# Designing a minibinder against CutA

The target was the divalent-cation tolerance protein CutA from Alphaproteobacteria.

Target sequence: MSYFLVYVTTSSEYEATNIAEVVVKGRQAACANILGKSTSIYNWEGELKTETETVLLLKTTTEKLDPLIKRLKQIHSYECPCIIALGIQQGNADFLNWIAKEVS

Starting minibinder sequence: SKAERIFDLQLKARNISAFYRKSLEDEPAVAGVFDKIINNPEITLDQLREHTDALAGLVGTLNAKKQKRLREGVRALGRVARALAAVLAQ

The predicted pose of the binder on its target:
């Protein structure tokens, strides 16, 4: 069983909360952490842009990763949202087992 | 399911509206229309089209930078409305 931490940026805490509630209730993710505001810095059309976003972290399993990403794309306000899955190499086994149970 | 797809599209419209409302919050007429979407979790296709058209009608009242921003939001909501129409037709 492989586990994933899914990193998502959203336009606001409002959006992050709405997404988190949907994907946790739908059992695509076991839980969510909303880390509040982050500063995004990037080049766009020759200008350096600075924007405030909200970071959303989700925890899930290999089996639920594709449905989670699909659902995120369907409800996210951006056309090309940052949705990045990071494999969890190890952790507290009791917590990892809980993740598997909650998304089963 | 069809019901889940409708719910997701309604939620997407609210998320889009909150995103663009934030960057146009100093335009009360624009913010007010976005609020009608944000505060209507069971928004119908007709209501979404009505609010999207109202936002489109406000574009000309804004400076050039804000016009571009609002047009992006209108286009994004238009895509949601077309997707919602397609789901309802099934």
């Amino acid at each position: 069983m492989s586990y994933f931490l899914v990193y998502v940026t959203t336009s606001s805490e409002y959006e992050a909360t709405n997404i988190a509630e949907v994907v946790v209730k739908g059992r695509q993710a076991a839980c969510a952490n909303i880390l509040g505001k982050s500063t995004s810095i990037y080049n766009w059309e020759g200008e350096l842009k600075t924007e405030t976003e909200t970071v959303l972290l989700l925890k899930t399993t290999t089996e639920k990763l594709d449905p989670l990403i699909k659902r995120l794309k369907q409800i996210h306000s951006y056309e090309c949202p940052c949705i990045i899955a990071l494999g969890i190499q190890q952790g507290n086994a009791d917590f990892l087992n809980w993740i598997a149970k909650e998304v089963s | 399911s069809k019901a889940e797809r409708i719910f997701d599209l309604q939620l997407k419209a609210r998320n889009i509206s909150a995103f663009y409302r934030k960057s146009l919050e100093d335009e009360p007429a624009v913010a007010g229309v976005f609020d009608k979407i944000i505060n209507n979790p069971e928004i119908t296709l007709d209501q979404l089209r009505e609010h999207t058209d109202a936002l489109a009608g406000l574009v000309g009242t804004l400076n050039a930078k804000k016009q571009k921003r609002l047009r992006e939001g209108v286009r994004a909501l238009g895509r949601v409305a077309r997707a919602l129409a397609a789901v309802l037709a099934q």

All structures here were modelled, so every effect on binding is a prediction, not a measurement.

## The binder's first helix

The first variant combined E4D, R14E, N15H and F19E. In the starting design, E4 formed a salt bridge with target R71, and R14 only grazed target Y14 and N18. N15 lay against target E15 and S77 and hydrogen-bonded to target N18 and the I75 backbone, while F19 rested on target S11 and Y78.

This variant was a far poorer predicted binder, and it could not be placed reliably on the target. No single change can be blamed, although new acidic side chains near target E15 may have been unfavorable.

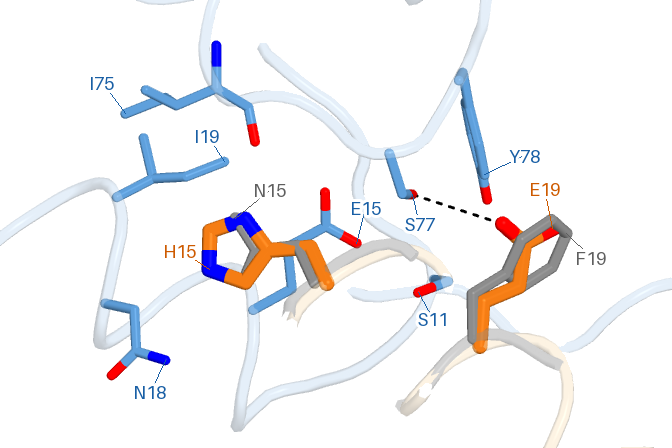
N15H and F19E near target S11, E15, N18, I75, S77 and Y78, with old side chains in gray, new ones in orange and target residues in blue. Each close-up shows one of several predicted models, with close polar atoms joined by dashes; the text goes by what most predictions agree on, which may be fewer bonds.

D8S was tried on the starting design. D8 touched R71 and I75 on a target helix and made a salt bridge with the arginine. The change was predicted to weaken binding sharply, and no dependable complex emerged. Serine is short and neutral, so loss of the charge pair was the likely cause.

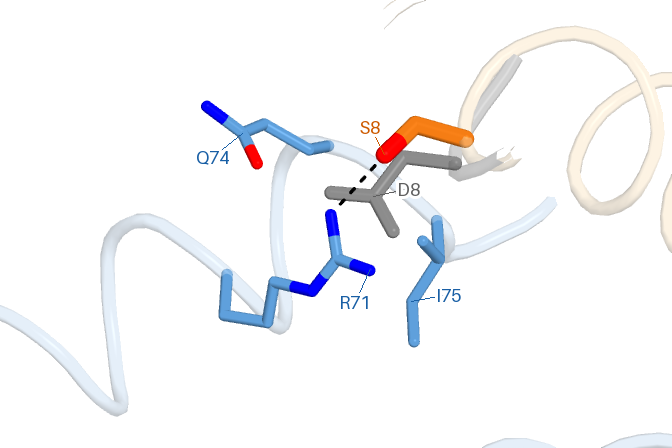
D8S beside target R71, Q74 and I75.

One helical turn along, L11F replaced a leucine nestled among target N18, V22 and I75, where two target helices meet. The result was a much poorer predicted binder with no settled position on the target. The rigid phenyl ring was probably too large for the space.

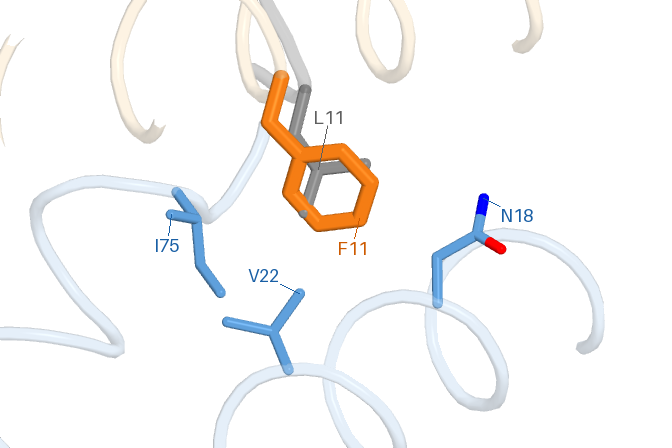
L11F among target N18, V22 and I75.

L11T exchanged the same leucine, with the same three neighbors, for a smaller, polar residue. It too was predicted to weaken binding greatly and left the binding mode uncertain. A hydroxyl group is costly to bury beside nonpolar side chains such as target V22 and I75, which may explain the loss.

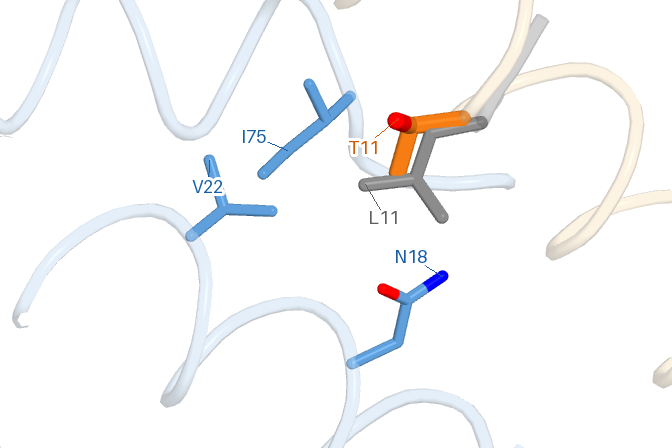
L11T among target N18, V22 and I75.

## The target loop around S77

I16V removed one methyl group from a binder residue that leaned on target S77. This variant was a better predicted binder than the starting design and became the current lead. V16 still touched S77, and elsewhere D8 kept its salt bridge but no longer packed against target R71. These contacts did not explain the gain.

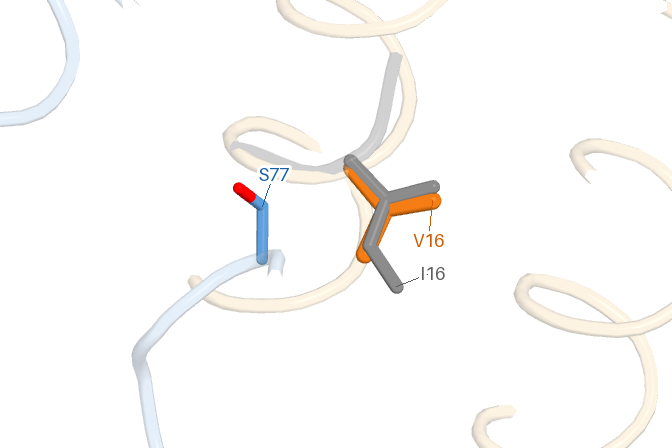
I16V next to target S77.

F19N was made on that lead, in which the phenylalanine covered the target loop residues S11, S77 and Y78. The change was predicted to strengthen binding and was carried forward with I16V. N19 gave up the Y78 contact, stayed against S11 and formed a hydrogen bond to S77. A small amide plausibly suited this serine-lined patch better than a ring that could offer no such bond.

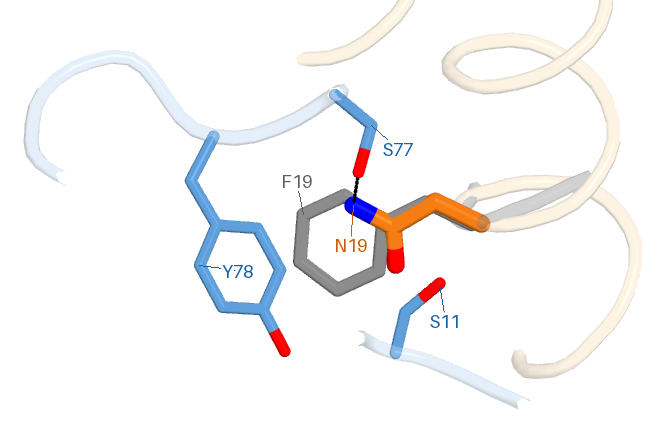
F19N with target S11, S77 and Y78.

## The target helices bearing V22 and R71

F7E put a charge in place of the binder ring that lay on target V22. Binding was predicted to weaken, so the current lead stood. E7 found no lasting partner on the target. A carboxylate prefers water to a valine surface, and the change presumably gave up a hydrophobic contact for nothing in return.

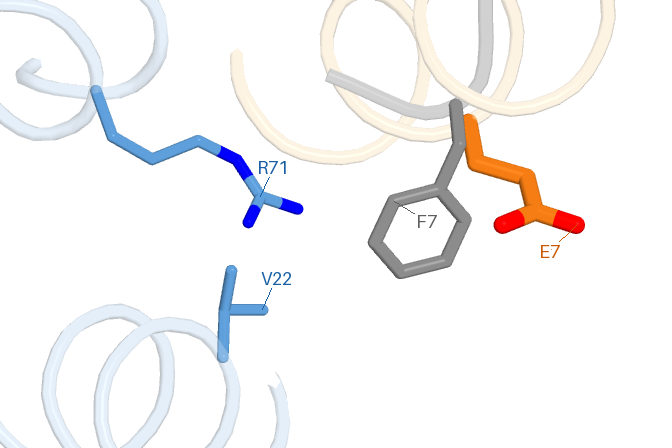
F7E near target V22 and R71.

D8Q altered the aspartate that, in the current lead, paired with target R71 and touched target I75. This was a far poorer predicted binder. Q8 lay against both residues but could not form the salt bridge. Elsewhere, binder E4 stopped packing against R71, and binder K12 gained a hydrogen bond to the target H76 backbone. Since both serine and glutamine fared badly, position 8 seemed to need the negative charge itself.

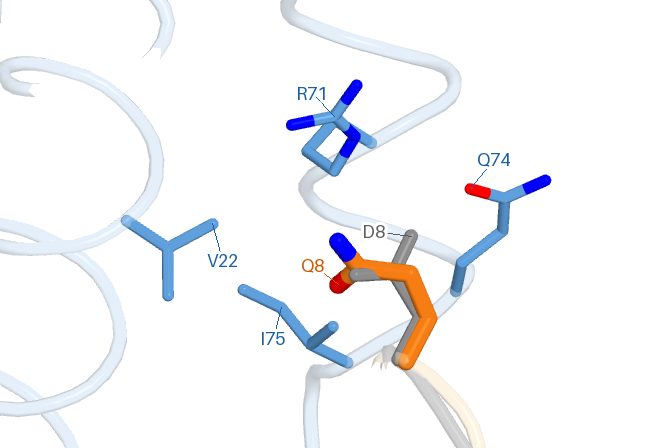
D8Q with target V22, R71, Q74 and I75.

## Along the contact face of the first helix

The next variant carried E4R, N15L, N19H and G32A. In the current lead, E4 made a salt bridge with target R71, and N15 touched target E15 while hydrogen-bonding to target N18 and the I75 backbone. N19 touched target S11 and bonded to target S77. G32, in the binder's second helix, had no stable contact.

Predicted binding was essentially unchanged, and none of the four was kept. R4 sat against the like charge of R71, and A32 remained out of contact. L15 spread over target Y14, E15, N18 and I19, while H19 touched S11, S77 and Y78 without the hydrogen bond. Binder K12 also gained a bond to the target H76 backbone. Gains and losses may have cancelled, but they could not be separated.

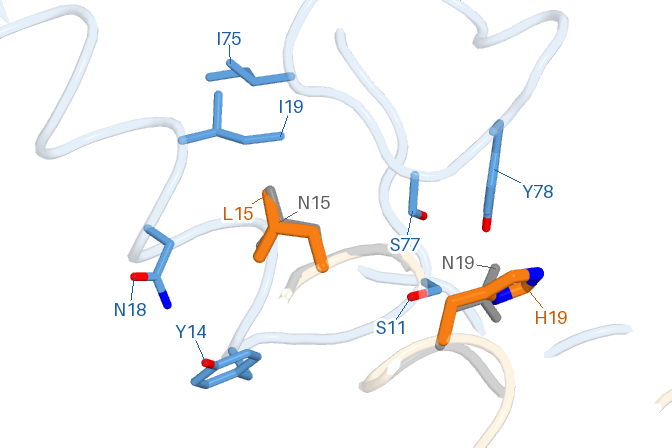
N15L and N19H among target S11, Y14, N18, I19, S77 and Y78.

D8Q, K12E, N15S and K22D were then applied together. Besides the D8 salt bridge and the N15 hydrogen bonds, they affected K12, which lay on target I75, and K22, which bonded to the backbone of target S11 and T52.

The set was predicted to weaken binding severely, and it yielded no trustworthy complex. D8Q had been very damaging alone and might account for this. Replacing two lysines with acids would also remove donors for the target's backbone oxygens, though that effect was not isolated.

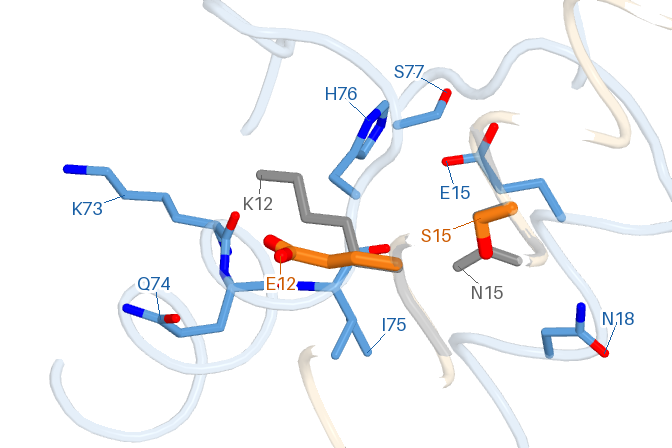
N15S and K12E, laid onto the earlier design's pose, near target E15, N18 and K73 to S77.

Another variant joined A3E, E4I, L9N and N15L. Binder A3 and L9 had no persistent target contacts. E4 paired with target R71, and N15 touched target E15 and bonded to target N18 and the I75 backbone.

The combination was a better predicted binder and became the current lead, retaining V16 and N19. E3 stayed clear of the target and I4 only brushed R71, so the salt bridge from position 4 was evidently dispensable. L15 again covered target Y14, E15, N18 and I19, and N9 made a new hydrogen bond to target Q74. Binder D8 now touched Q74 as well, and binder K12 gained bonds to the backbone of Q74 and H76. Broader nonpolar packing and a fuller polar network could both have helped, but no one change can take the credit.

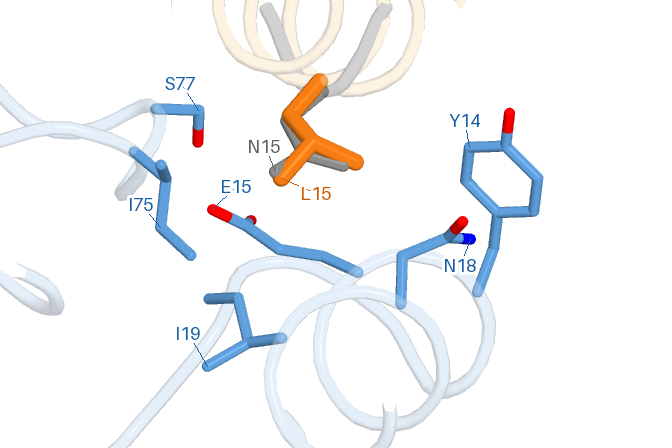
N15L among target Y14, E15, N18, I19, I75 and S77.

K12Q was made on the new lead. The lysine lay over target I75 and donated hydrogen bonds to the backbone of target K73, Q74 and H76, where a helix ends. Glutamine gave a poorer predicted binder. It kept the I75 contact and the bonds to Q74 and H76, but lost the one to K73. The end of a helix exposes carbonyl oxygens with partial negative charge, which a long, positive side chain probably served better than a neutral amide.

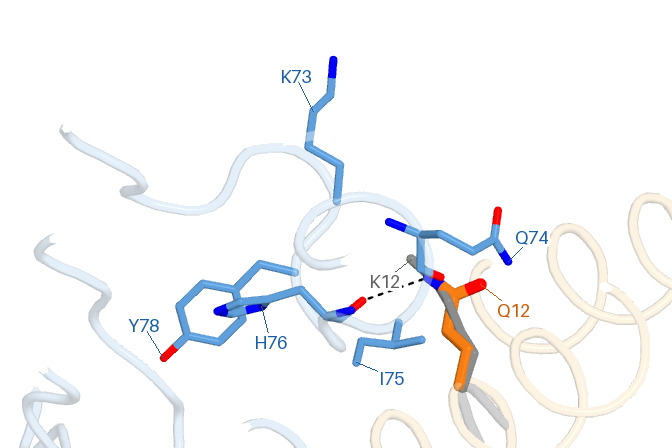
K12Q beside target K73, Q74, I75, H76 and Y78.

L15F enlarged the binder leucine that sat on target Y14, E15, N18 and I19. A large weakening of binding was predicted. F15 kept those neighbors and also reached target I75 and S77, while binder D8 regained packing against target R71. However, binder K12 lost its bonds to the K73 and H76 backbone, and binder N19 lost its bond to S77. The ring may have wedged the helix out of position, so that extra contact came at the expense of hydrogen bonds.

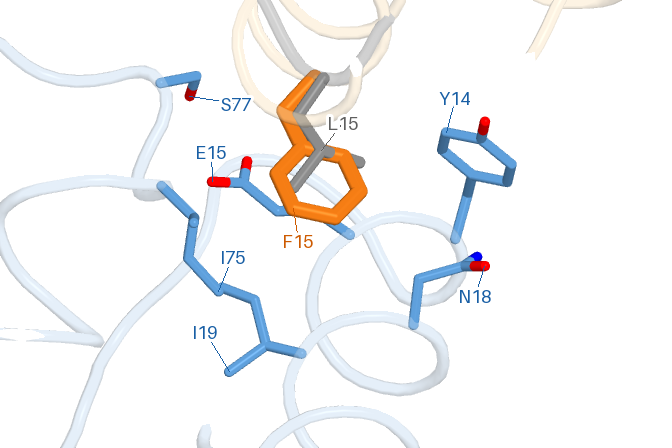
L15F among target Y14, E15, N18, I19, I75 and S77.

L11V shortened the leucine lying among target N18, V22 and I75. It neither strengthened nor weakened predicted binding appreciably, and the current lead kept its leucine. V11 held on to V22 and I75 but not N18, which instead gained a hydrogen bond from binder R14. Binder K12 lost its bond to the target Q74 backbone. Valine resembles threonine in shape, so polarity rather than size likely explained the L11T result, although the two were tried on different leads.

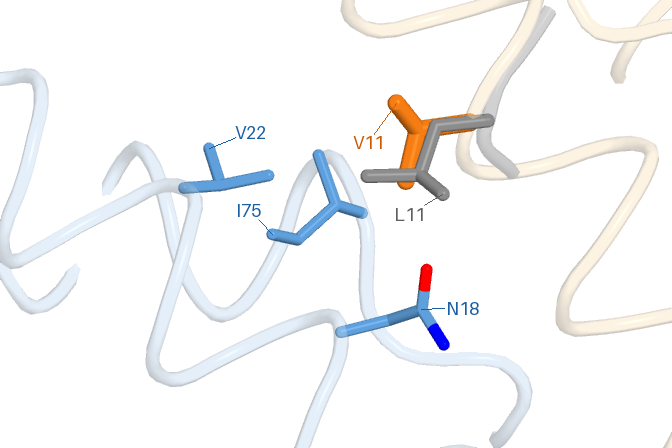
L11V among target N18, V22 and I75.

## Contacts from the binder's first, second and fourth helices

F7G, L11E, I38L and E72L were tried together. F7 lay on target V22, and L11 among target N18, V22 and I75. I38, in the second helix, made only glancing contact with target Y14, and E72, in the fourth, had no regular partner.

The variant was a much poorer predicted binder, with no credible placement on the target. Removing the ring at position 7 and putting a charge at position 11 were the likeliest causes, given the single changes at those sites, but neither was tested separately.

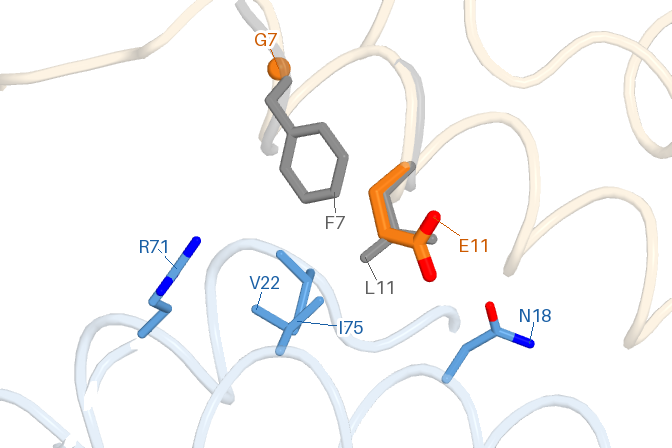
L11E and F7G, laid onto the earlier design's pose, near target N18, V22, R71 and I75.

K68G removed a side chain in the binder's fourth helix that formed a salt bridge with target E45, a loop residue. This change was predicted to weaken binding drastically, and the complex could no longer be modelled with confidence. The lost charge pair may have been responsible, but glycine also tends to destabilize helices, and this variant could not distinguish the two effects.

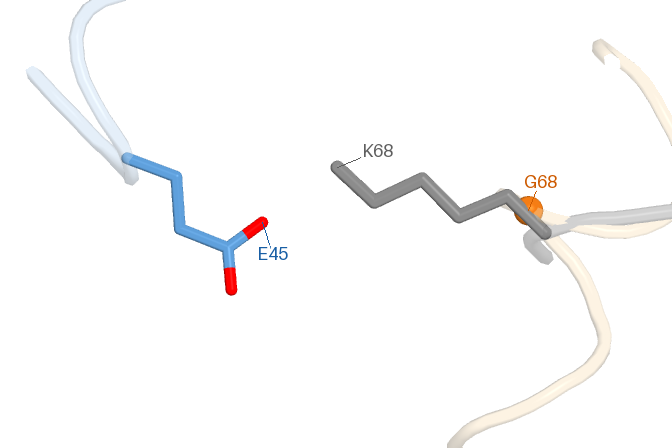
K68G, laid onto the earlier design's pose, opposite target E45.

## What the predictions favor against CutA

The best design carried A3E, E4I, L9N, N15L, I16V and F19N. It was a far better predicted binder than the starting design, and its interface was modelled with confidence.

Final minibinder sequence: SKEIRIFDNQLKARLVSANYRKSLEDEPAVAGVFDKIINNPEITLDQLREHTDALAGLVGTLNAKKQKRLREGVRALGRVARALAAVLAQ

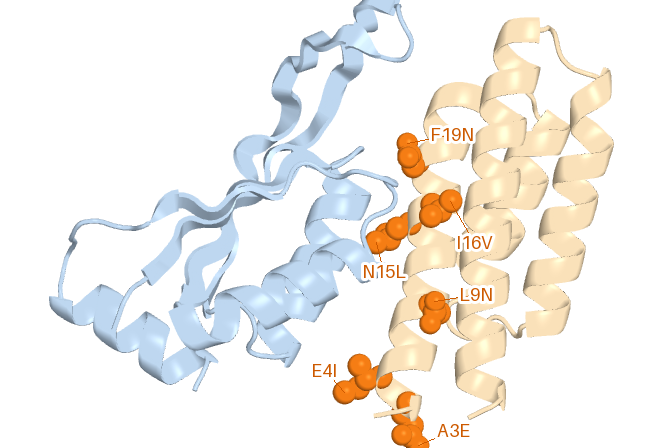
The final complex, with the target in pale blue, the binder in pale orange and side chains that differ from the start as orange spheres.

The predictions favored a first helix with nonpolar side chains facing the target's helices. Position 7 preferred phenylalanine to an acid against target V22, and position 11 suited leucine or valine against target V22 and I75. Leucine fitted at position 15, over target Y14 and I19, though it was only introduced alongside other changes.

Around this core, the models favored aspartate at position 8 for target R71, lysine at 12 for the target backbone from K73 to H76, and valine at 16 and asparagine at 19 beside target S77. Lysine at 68, paired with target E45, was also worth keeping. Binder N9, K22 and R79 made further polar contacts, with target Q74, the S11 and T52 backbone, and E79 respectively, but their individual worth was untested.

The changes to avoid, by these predictions, were phenylalanine at 11 or 15, polar residues at 7 or 11, loss of the charge at 8 or 12, and glycine at 68.